# Side-chain replacements in a nanobody against a Sporocytophaga kinase

## Target and site

The target was a kinase from Sporocytophaga, possibly one domain of a larger protein, and the binder was a 121-residue nanobody (VHH).

Target sequence: MVIIVSGLPGSGKSFFAEKLSKLIKAKYLSSDIIRKELISNPTYSKEEKEAVYEEMKIRLNSLLSEKTDVILDATFFKDELRKSFCKECAQHKTNCKIIIISASEEDIKHRVSSQRAFSDADYSVYLKMKEQFELPETEFLELDSSKTDINLMLFKAVEYIK

Starting nanobody: QVQLVESGGGLVQAGGSLRLSCAASGFSSSFAFMHWYRQAPGKEREWVAAISLSGSNTHYADSVKGRFTISRDNAKNTVYLQMNSLKPEDTAVYYCNVEERRRNGRSIDYWGQGTQVTVSA

Co-folded model of the target and the binder:
Amino acid sequence: MVIIVSGLPGSGKSFFAEKLSKLIKAKYLSSDIIRKELISNPTYSKEEKEAVYEEMKIRLNSLLSEKTDVILDATFFKDELRKSFCKECAQHKTNCKIIIISASEEDIKHRVSSQRAFSDADYSVYLKMKEQFELPETEFLELDSSKTDINLMLFKAVEYIK
Amino acid sequence: QVQLVESGGGLVQAGGSLRLSCAASGFSSSFAFMHWYRQAPGKEREWVAAISLSGSNTHYADSVKGRFTISRDNAKNTVYLQMNSLKPEDTAVYYCNVEERRRNGRSIDYWGQGTQVTVSA
Repeated sequence: MVIIVSGLPGSGKSFFAEKLSKLIKAKYLSSDIIRKELISNPTYSKEEKEAVYEEMKIRLNSLLSEKTDVILDATFFKDELRKSFCKECAQHKTNCKIIIISASEEDIKHRVSSQRAFSDADYSVYLKMKEQFELPETEFLELDSSKTDINLMLFKAVEYIK
Repeated sequence: QVQLVESGGGLVQAGGSLRLSCAASGFSSSFAFMHWYRQAPGKEREWVAAISLSGSNTHYADSVKGRFTISRDNAKNTVYLQMNSLKPEDTAVYYCNVEERRRNGRSIDYWGQGTQVTVSA
């Protein structure tokens, strides 16, 4: 089974994805980790984002041949991108599930304000990213990290993926 | 259409027990959770326990593990919270909640009116 864990920066997505991967003994692929391995000076350009997702897809295909459970941790802004990963899963007769992690604007502000230099420009980038985020056309589970503790989120996720 | 009717609240001495009930009707989801939440005066509402629709899986907040038990009676469509070894800090309004998952993947929460539990020292 492959589980796409999608969400905006500051949502608690990676914390949840790592916890879930340990709980169900799944392999963990993170776009942030892949970016650091491939790119010394990230620009976050369109071409760079595409290269990171292409590398993630290559690694996923290798793991799918092993019949192992995989968690994909990235923002996954576009539904067509999520669909392309689920298509790879279908070609290996593997189920693909989507979990979206959200949080309140207040919690996101608190979480990102722990950075050294939070500014109005950083908040405007967040608002632009939020406007660009597409919800899946297919079945998904949404978990609100502002309303739900991590252990309840994991309980709901395990029930969803069964 | 979903209706939740809570009962079983009251005043009890520390160390005592209460059993809360929540009669639920009107939901038809193939995937739903039933929960108990509580809200003490001046505090945020906190999650207490969850049970899956199948009735076989339960989960508890750390503060109530070993003292509280959530269960369901499928024939009566009723969820229970057995509360043992009650402490003054368990004093709160207890709410029944049904989390129903819709086609678009979003969940809808339905809430009861709440039942008061007061634990005296």

Numbering is sequential along each chain and follows no antibody scheme. All structures and outcomes were computed, and none was measured.

The site comprised a helical surface of the target (N151, L152, F155, K156, E159 and Y160) and an adjacent loop and strand (L135 to E142). Initially, the nanobody's CDR1, CDR2 and framework residue W47 lay against the helix, while CDR3 reached both regions. Every replacement below was in the nanobody, and each trial was built on and compared with the running best.

## CDR2 and the helical surface

Trial 1 combined F to W at position 31 with H to Y at position 59, and predicted binding was weaker. Nanobody F31 had rested against target E159 and Y160, while H59 had contacted N151 and F155 and hydrogen-bonded to the N151 backbone. The variant could not be placed reliably. Either larger ring may have crowded the helix, and neither was kept.

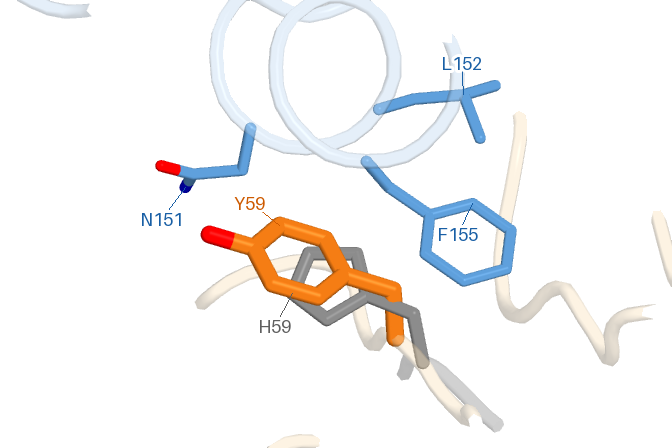
H to Y at position 59 beside target N151, L152 and F155, with the old side chain in gray, the new one in orange and target residues in blue. Here and below, any dashes link polar atoms that lie close in one sampled model; the discussion ignores those that don't recur across predictions.

Trial 2, G to S at position 55, was expected to enhance affinity greatly. The glycine had made no consistent contact, whereas the serine hydrogen-bonded to target E159, a carboxylate already bonded to nanobody N57. A small hydroxyl donor suits an exposed acid, and this bond probably outweighed the loosening of CDR3 contacts with target L135, E139 and F140. The variant became the running best.

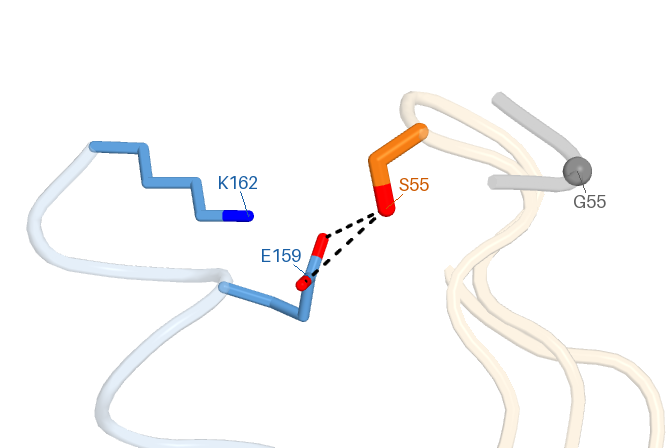
G to S at position 55 near target E159 and K162, with the old binder laid onto the new pose.

In trial 3, R to P at position 103 left predicted binding essentially unchanged. The arginine had only grazed target E139 and the proline made no lasting contact, so little seemed to depend on this side chain. R103 was retained.

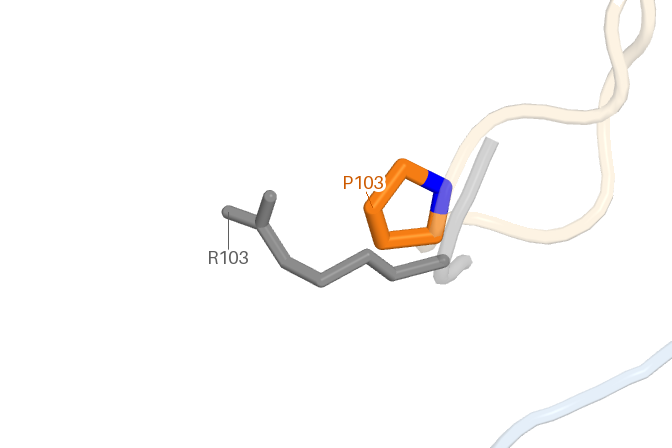
R to P at position 103, with no target residue close enough to be drawn.

Trial 4 introduced A to K at position 50 and underperformed badly in silico. The alanine had sat against target F155, and the variant had no dependable pose. Lysine probably brought a positive charge into a hydrophobic patch, close to the like charge of target K156. It was discarded.

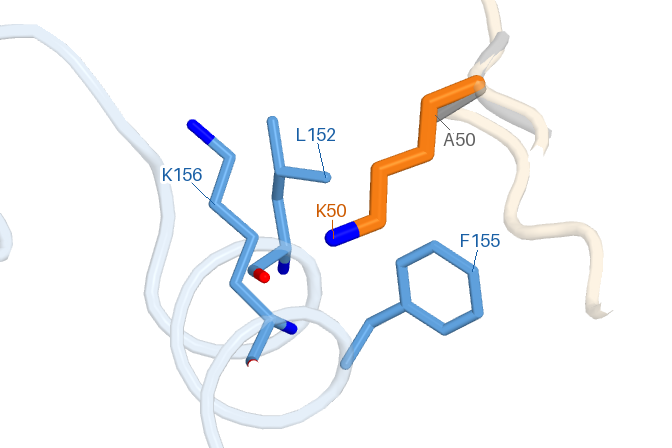
A to K at position 50 near target L152, F155 and K156, with the variant laid onto the earlier design's pose.

Trial 5, F to G at position 33, made little difference to predicted affinity. The ring had covered target F155, K156 and E159, while glycine scarcely reached F155. Nanobody H35 moved from target L152 to F155 and W47 gained contact with D149 and N151, but the bond from S55 to E159 disappeared. This repacking may have compensated, although the contacts did not fully explain the tolerance. F33 stayed.

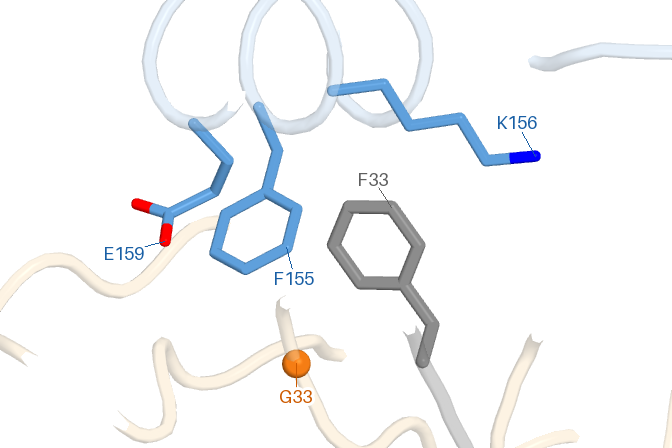
F to G at position 33 beside target F155, K156 and E159.

## K156, E159 and the adjacent loop

With E to Q at position 99, trial 6 gave weaker predicted binding. The salt bridge to target K156 became a hydrogen bond from a neutral amide. Nanobody H35 also bonded to K156, while H59 lost its bond to the N151 backbone. Because glutamine is close to glutamate in size, the result suggested that the negative charge mattered, and E99 was kept.

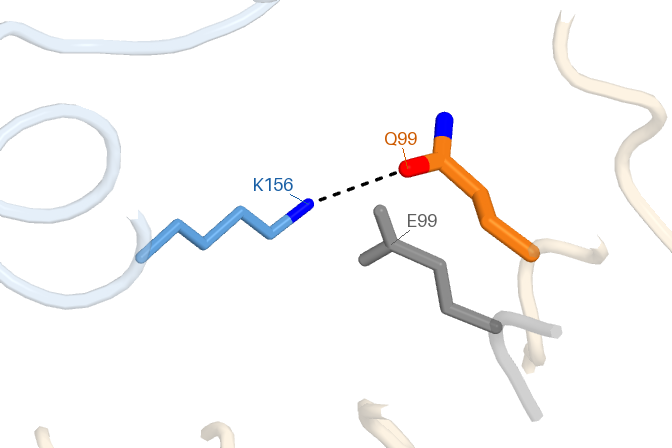
E to Q at position 99 facing target K156.

Trial 7 paired S to A at position 52 with N to R at position 104, and outperformed the running best in silico. A52 gave up the serine's hydrogen bond to target E159 but still packed there. N104 had only brushed target F140, whereas R104 hydrogen-bonded to the E137 backbone. Nanobody R103 also gained a main-chain bond with E139, and R106 returned to L135, although H35 and H59 lost some hold on the helix. Closer pairing of CDR3 with the target loop was a plausible cause, but neither replacement was tested alone. Both were carried forward.

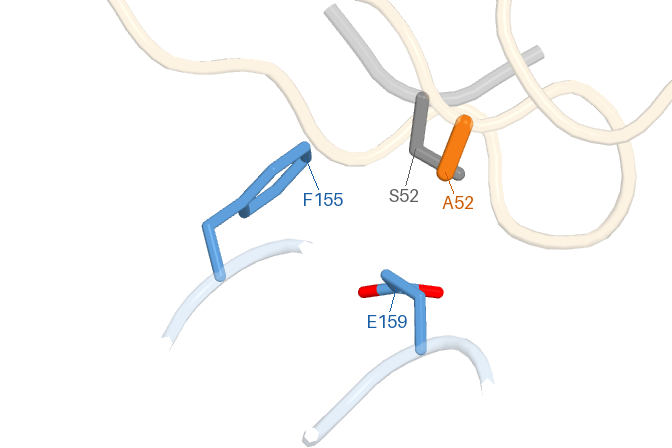
S to A at position 52 beside target F155 and E159.

In trial 8, A to F at position 50 and G to L at position 105 were together expected to reduce affinity. The phenylalanine spread over target L152, F155, K156 and E159, while L105, like the glycine, made only glancing contact with F140. The pose shifted, and nanobody F33 and N57 lost F155. The ring may have displaced its neighbours, or the loop may have needed glycine's flexibility. Neither replacement was adopted.

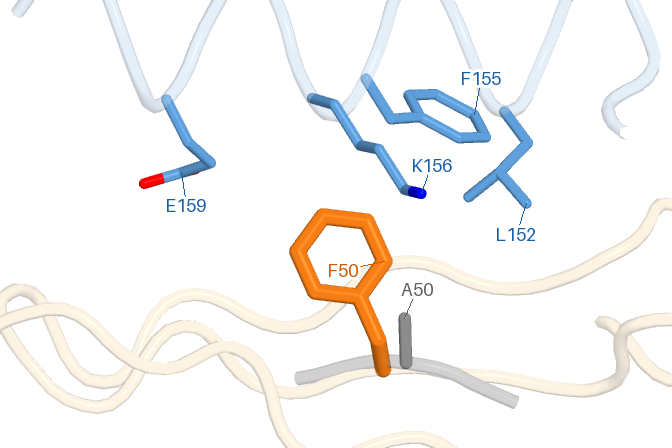
A to F at position 50 against target L152, F155, K156 and E159.

Trial 9 changed L to T at position 53, with no appreciable effect in silico. Neither residue engaged the target consistently, and added contact between nanobody R106 and target E142 brought no evident benefit. The running best stood.

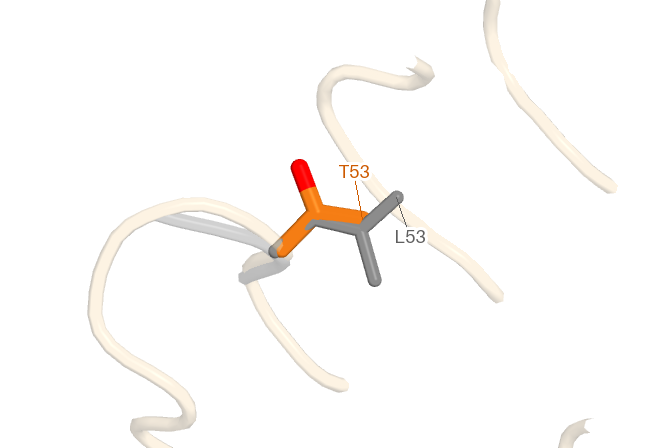
L to T at position 53, with no target residue near enough to be drawn.

Trial 10 combined S to R at position 55 with E to G at position 99, and predicted binding was much weaker. These side chains had supplied a hydrogen bond to target E159 and the salt bridge to K156, and no reliable pose remained. Arginine can pair with an acid but may have been too long here, while glycine offered K156 no partner. Their separate costs were unresolved, and both were dropped.

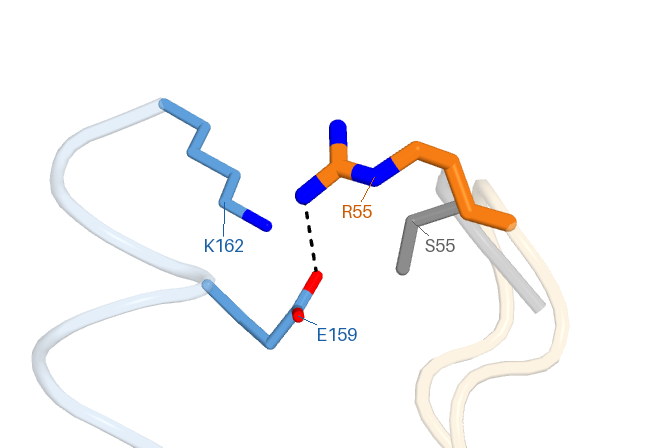
S to R at position 55 near target E159 and K162.

For trial 11, I to V at position 108, predicted affinity stayed about level. Neither side chain made sustained contact with the target, so losing a methyl group probably mattered little. I108 remained.

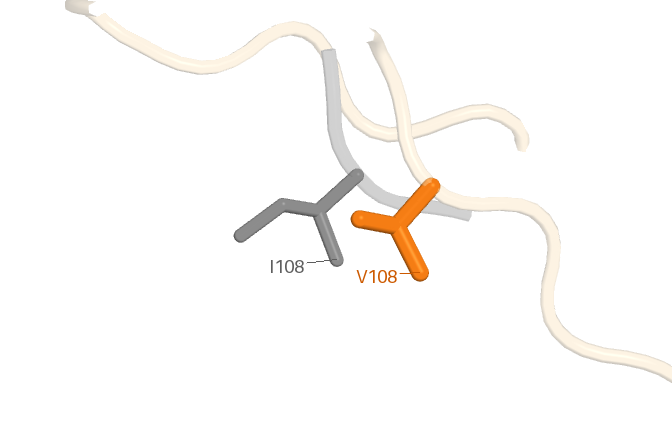
I to V at position 108, with no target residue within drawing range.

## CDR3 and the neighbours of K156

Trial 12 made the replacements F to Y at position 33 and R to P at position 103, and underperformed in silico. Tyrosine covered the same target residues as phenylalanine. With proline, the main-chain bond from position 103 moved from target E139 to F140, and nanobody R106 lost L135. Proline had been neutral in trial 3, but CDR3 had since paired with the target loop, and a residue lacking a backbone NH may have suited that arrangement less well. The tyrosine hydroxyl could also have contributed. Neither was retained.

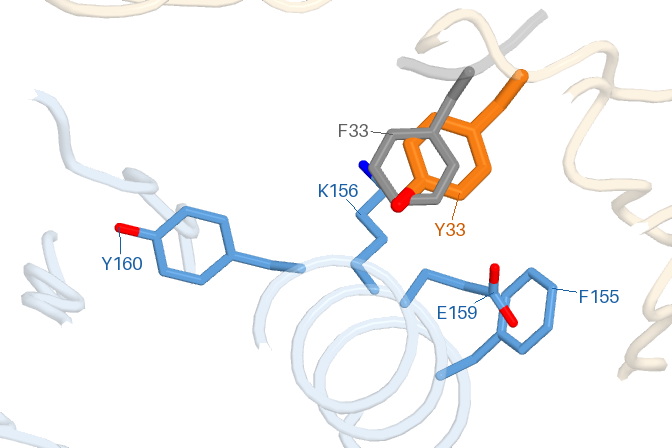
F to Y at position 33 beside target F155, K156, E159 and Y160.

Predicted binding in trial 13, with E to D at position 99 and R to Y at position 102, was weaker. Aspartate preserved the salt bridge to target K156, and tyrosine packed against E139, which the arginine had hardly reached. These contacts did not explain the decline. A shorter acid or the loss of positive charge near E139 may have been responsible, and the pair was discarded.

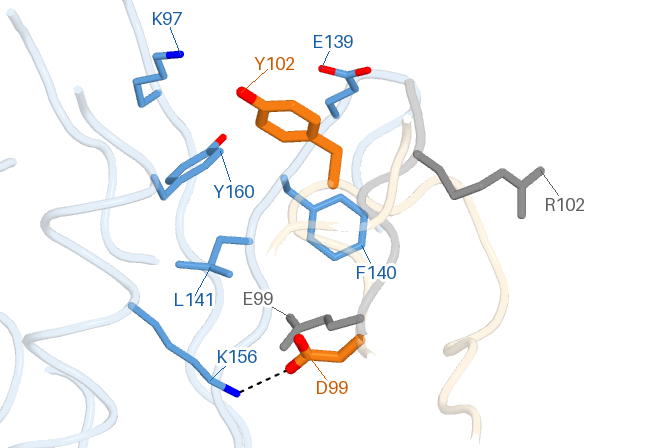
E to D at position 99 and R to Y at position 102, with target K97, E139, F140, L141, K156 and Y160.

Trial 14, F to D at position 33 with E to D at position 99, was expected to reduce affinity sharply. The model found no convincing pose in place of the one held by the ring and salt bridge. Since glycine had been tolerated at position 33, an acid beside target F155 and E159 was a likelier problem than loss of the ring, though D99 may have added to it. Neither was kept.

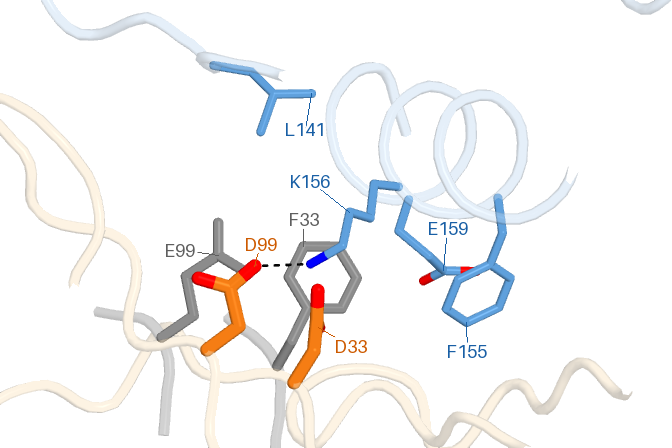
F to D at position 33 and E to D at position 99, with target L141, F155, K156 and E159.

Trial 15 joined S to K at position 54 with E to Q at position 99, and underperformed the running best in silico. Lysine lost the serine's marginal contact with target E159, and glutamine only skimmed K156, which bonded to nanobody H35 instead. As in trial 6, losing the salt bridge could account for the result. The running best was unchanged.

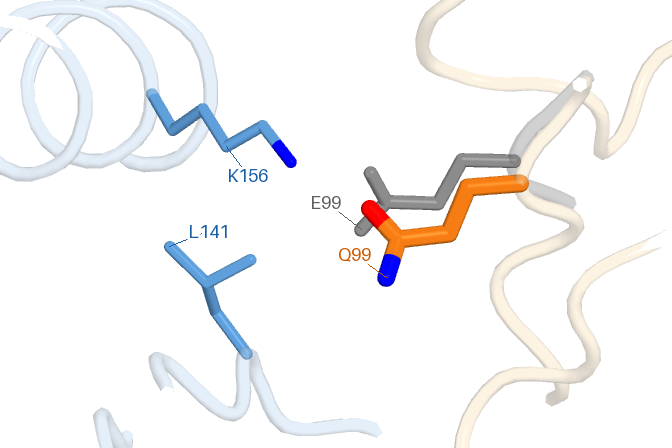
E to Q at position 99 near target L141 and K156.

## The F155 patch and the edges of the site

In trial 16, A to L at position 50 was neutral for predicted binding. Alanine had lightly touched target L152 and F155, whereas leucine packed on F155 and K156, but nanobody F33 lost F155. The patch apparently accepted an uncharged side chain of this size by trading one contact for another. A50 stayed.

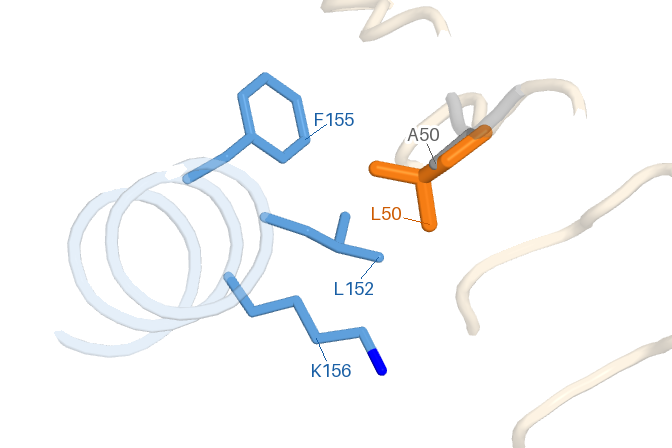
A to L at position 50 beside target L152, F155 and K156.

Trial 17 combined T to I at position 58 with R to S at position 104, and predicted affinity fell. Position 58 remained at the fringe of target F155. Serine lost the arginine's bond to the E137 backbone, and the contacts of nanobody R103 with E139 and R106 with L135 also vanished, despite a new main-chain bond between G105 and target E142. This reversal of the loop contacts gained in trial 7 pointed to position 104 without isolating it. Both replacements were dropped.

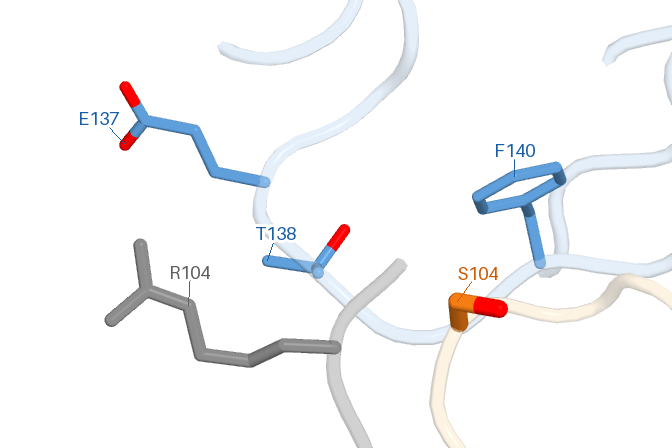
R to S at position 104 near target E137, T138 and F140.

Trial 18 paired L to T at position 53 with R to H at position 101, and predicted binding was stronger. T53 again stayed clear of the target. Histidine gave up the arginine's salt bridge to target E139 and its packing on Y160, and only grazed L141. Meanwhile, nanobody F31 settled against E159 and Y160, and R106 packed on E142. Because T53 alone had been neutral on the same running best, H101 was the likely source of the gain, perhaps by making room for F31. Both were kept.

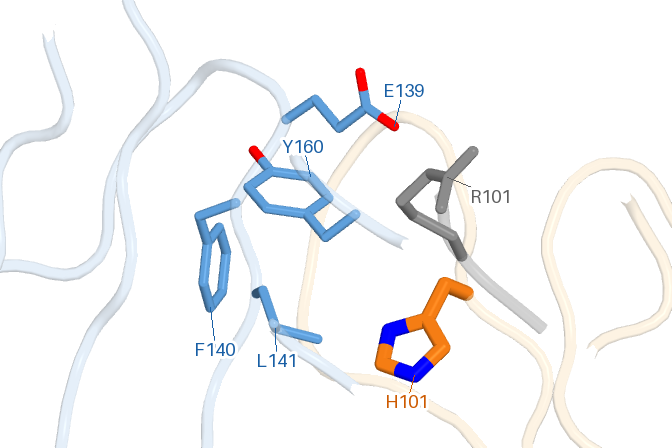
R to H at position 101 near target E139, F140, L141 and Y160.

## The whole interface

The trial 18 design was the overall best, with a confidently modelled interface and much stronger predicted binding than the start. It carried A52, T53, S55, H101 and R104.

Final nanobody: QVQLVESGGGLVQAGGSLRLSCAASGFSSSFAFMHWYRQAPGKEREWVAAIATSSSNTHYADSVKGRFTISRDNAKNTVYLQMNSLKPEDTAVYYCNVEEHRRRGRSIDYWGQGTQVTVSA

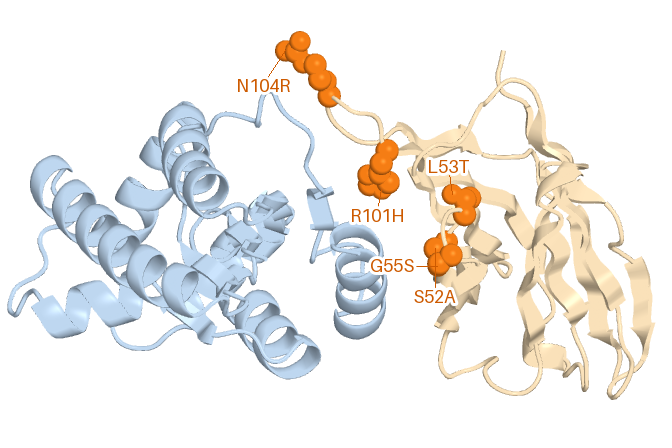
The final complex, with the target in pale blue, the binder in pale orange and side chains that differ from the start as orange spheres.

## What the target wants from a binder

On the helix, the predictions favored small neutral hydrogen-bond donors for target E159, supplied by nanobody S55 and N57, and glutamate at position 99 opposite K156. Nanobody F31, F33, W47 and H59 covered the surface around target L152, F155 and Y160, although the ring at position 33 was dispensable. Alanine sufficed at positions 50 and 52.

Along the loop and strand, the predictions favored a main-chain bond from nanobody R103 to target E139 and a salt bridge from R106 to E142. Arginine at position 104 accompanied this arrangement, though its own bond to E137 was not among the final design's main contacts. Histidine appeared preferable to arginine at position 101, even at the cost of a salt bridge.

The predictions argued against lysine at position 50 and removal of the charge at position 99. With less certainty, because they were tested in pairs, they also disfavored an acid at position 33, aspartate at 99, arginine at 55 and larger rings at 31, 50 or 59. The replacements tried alone at positions 53 and 108, away from the target, offered no predicted gain.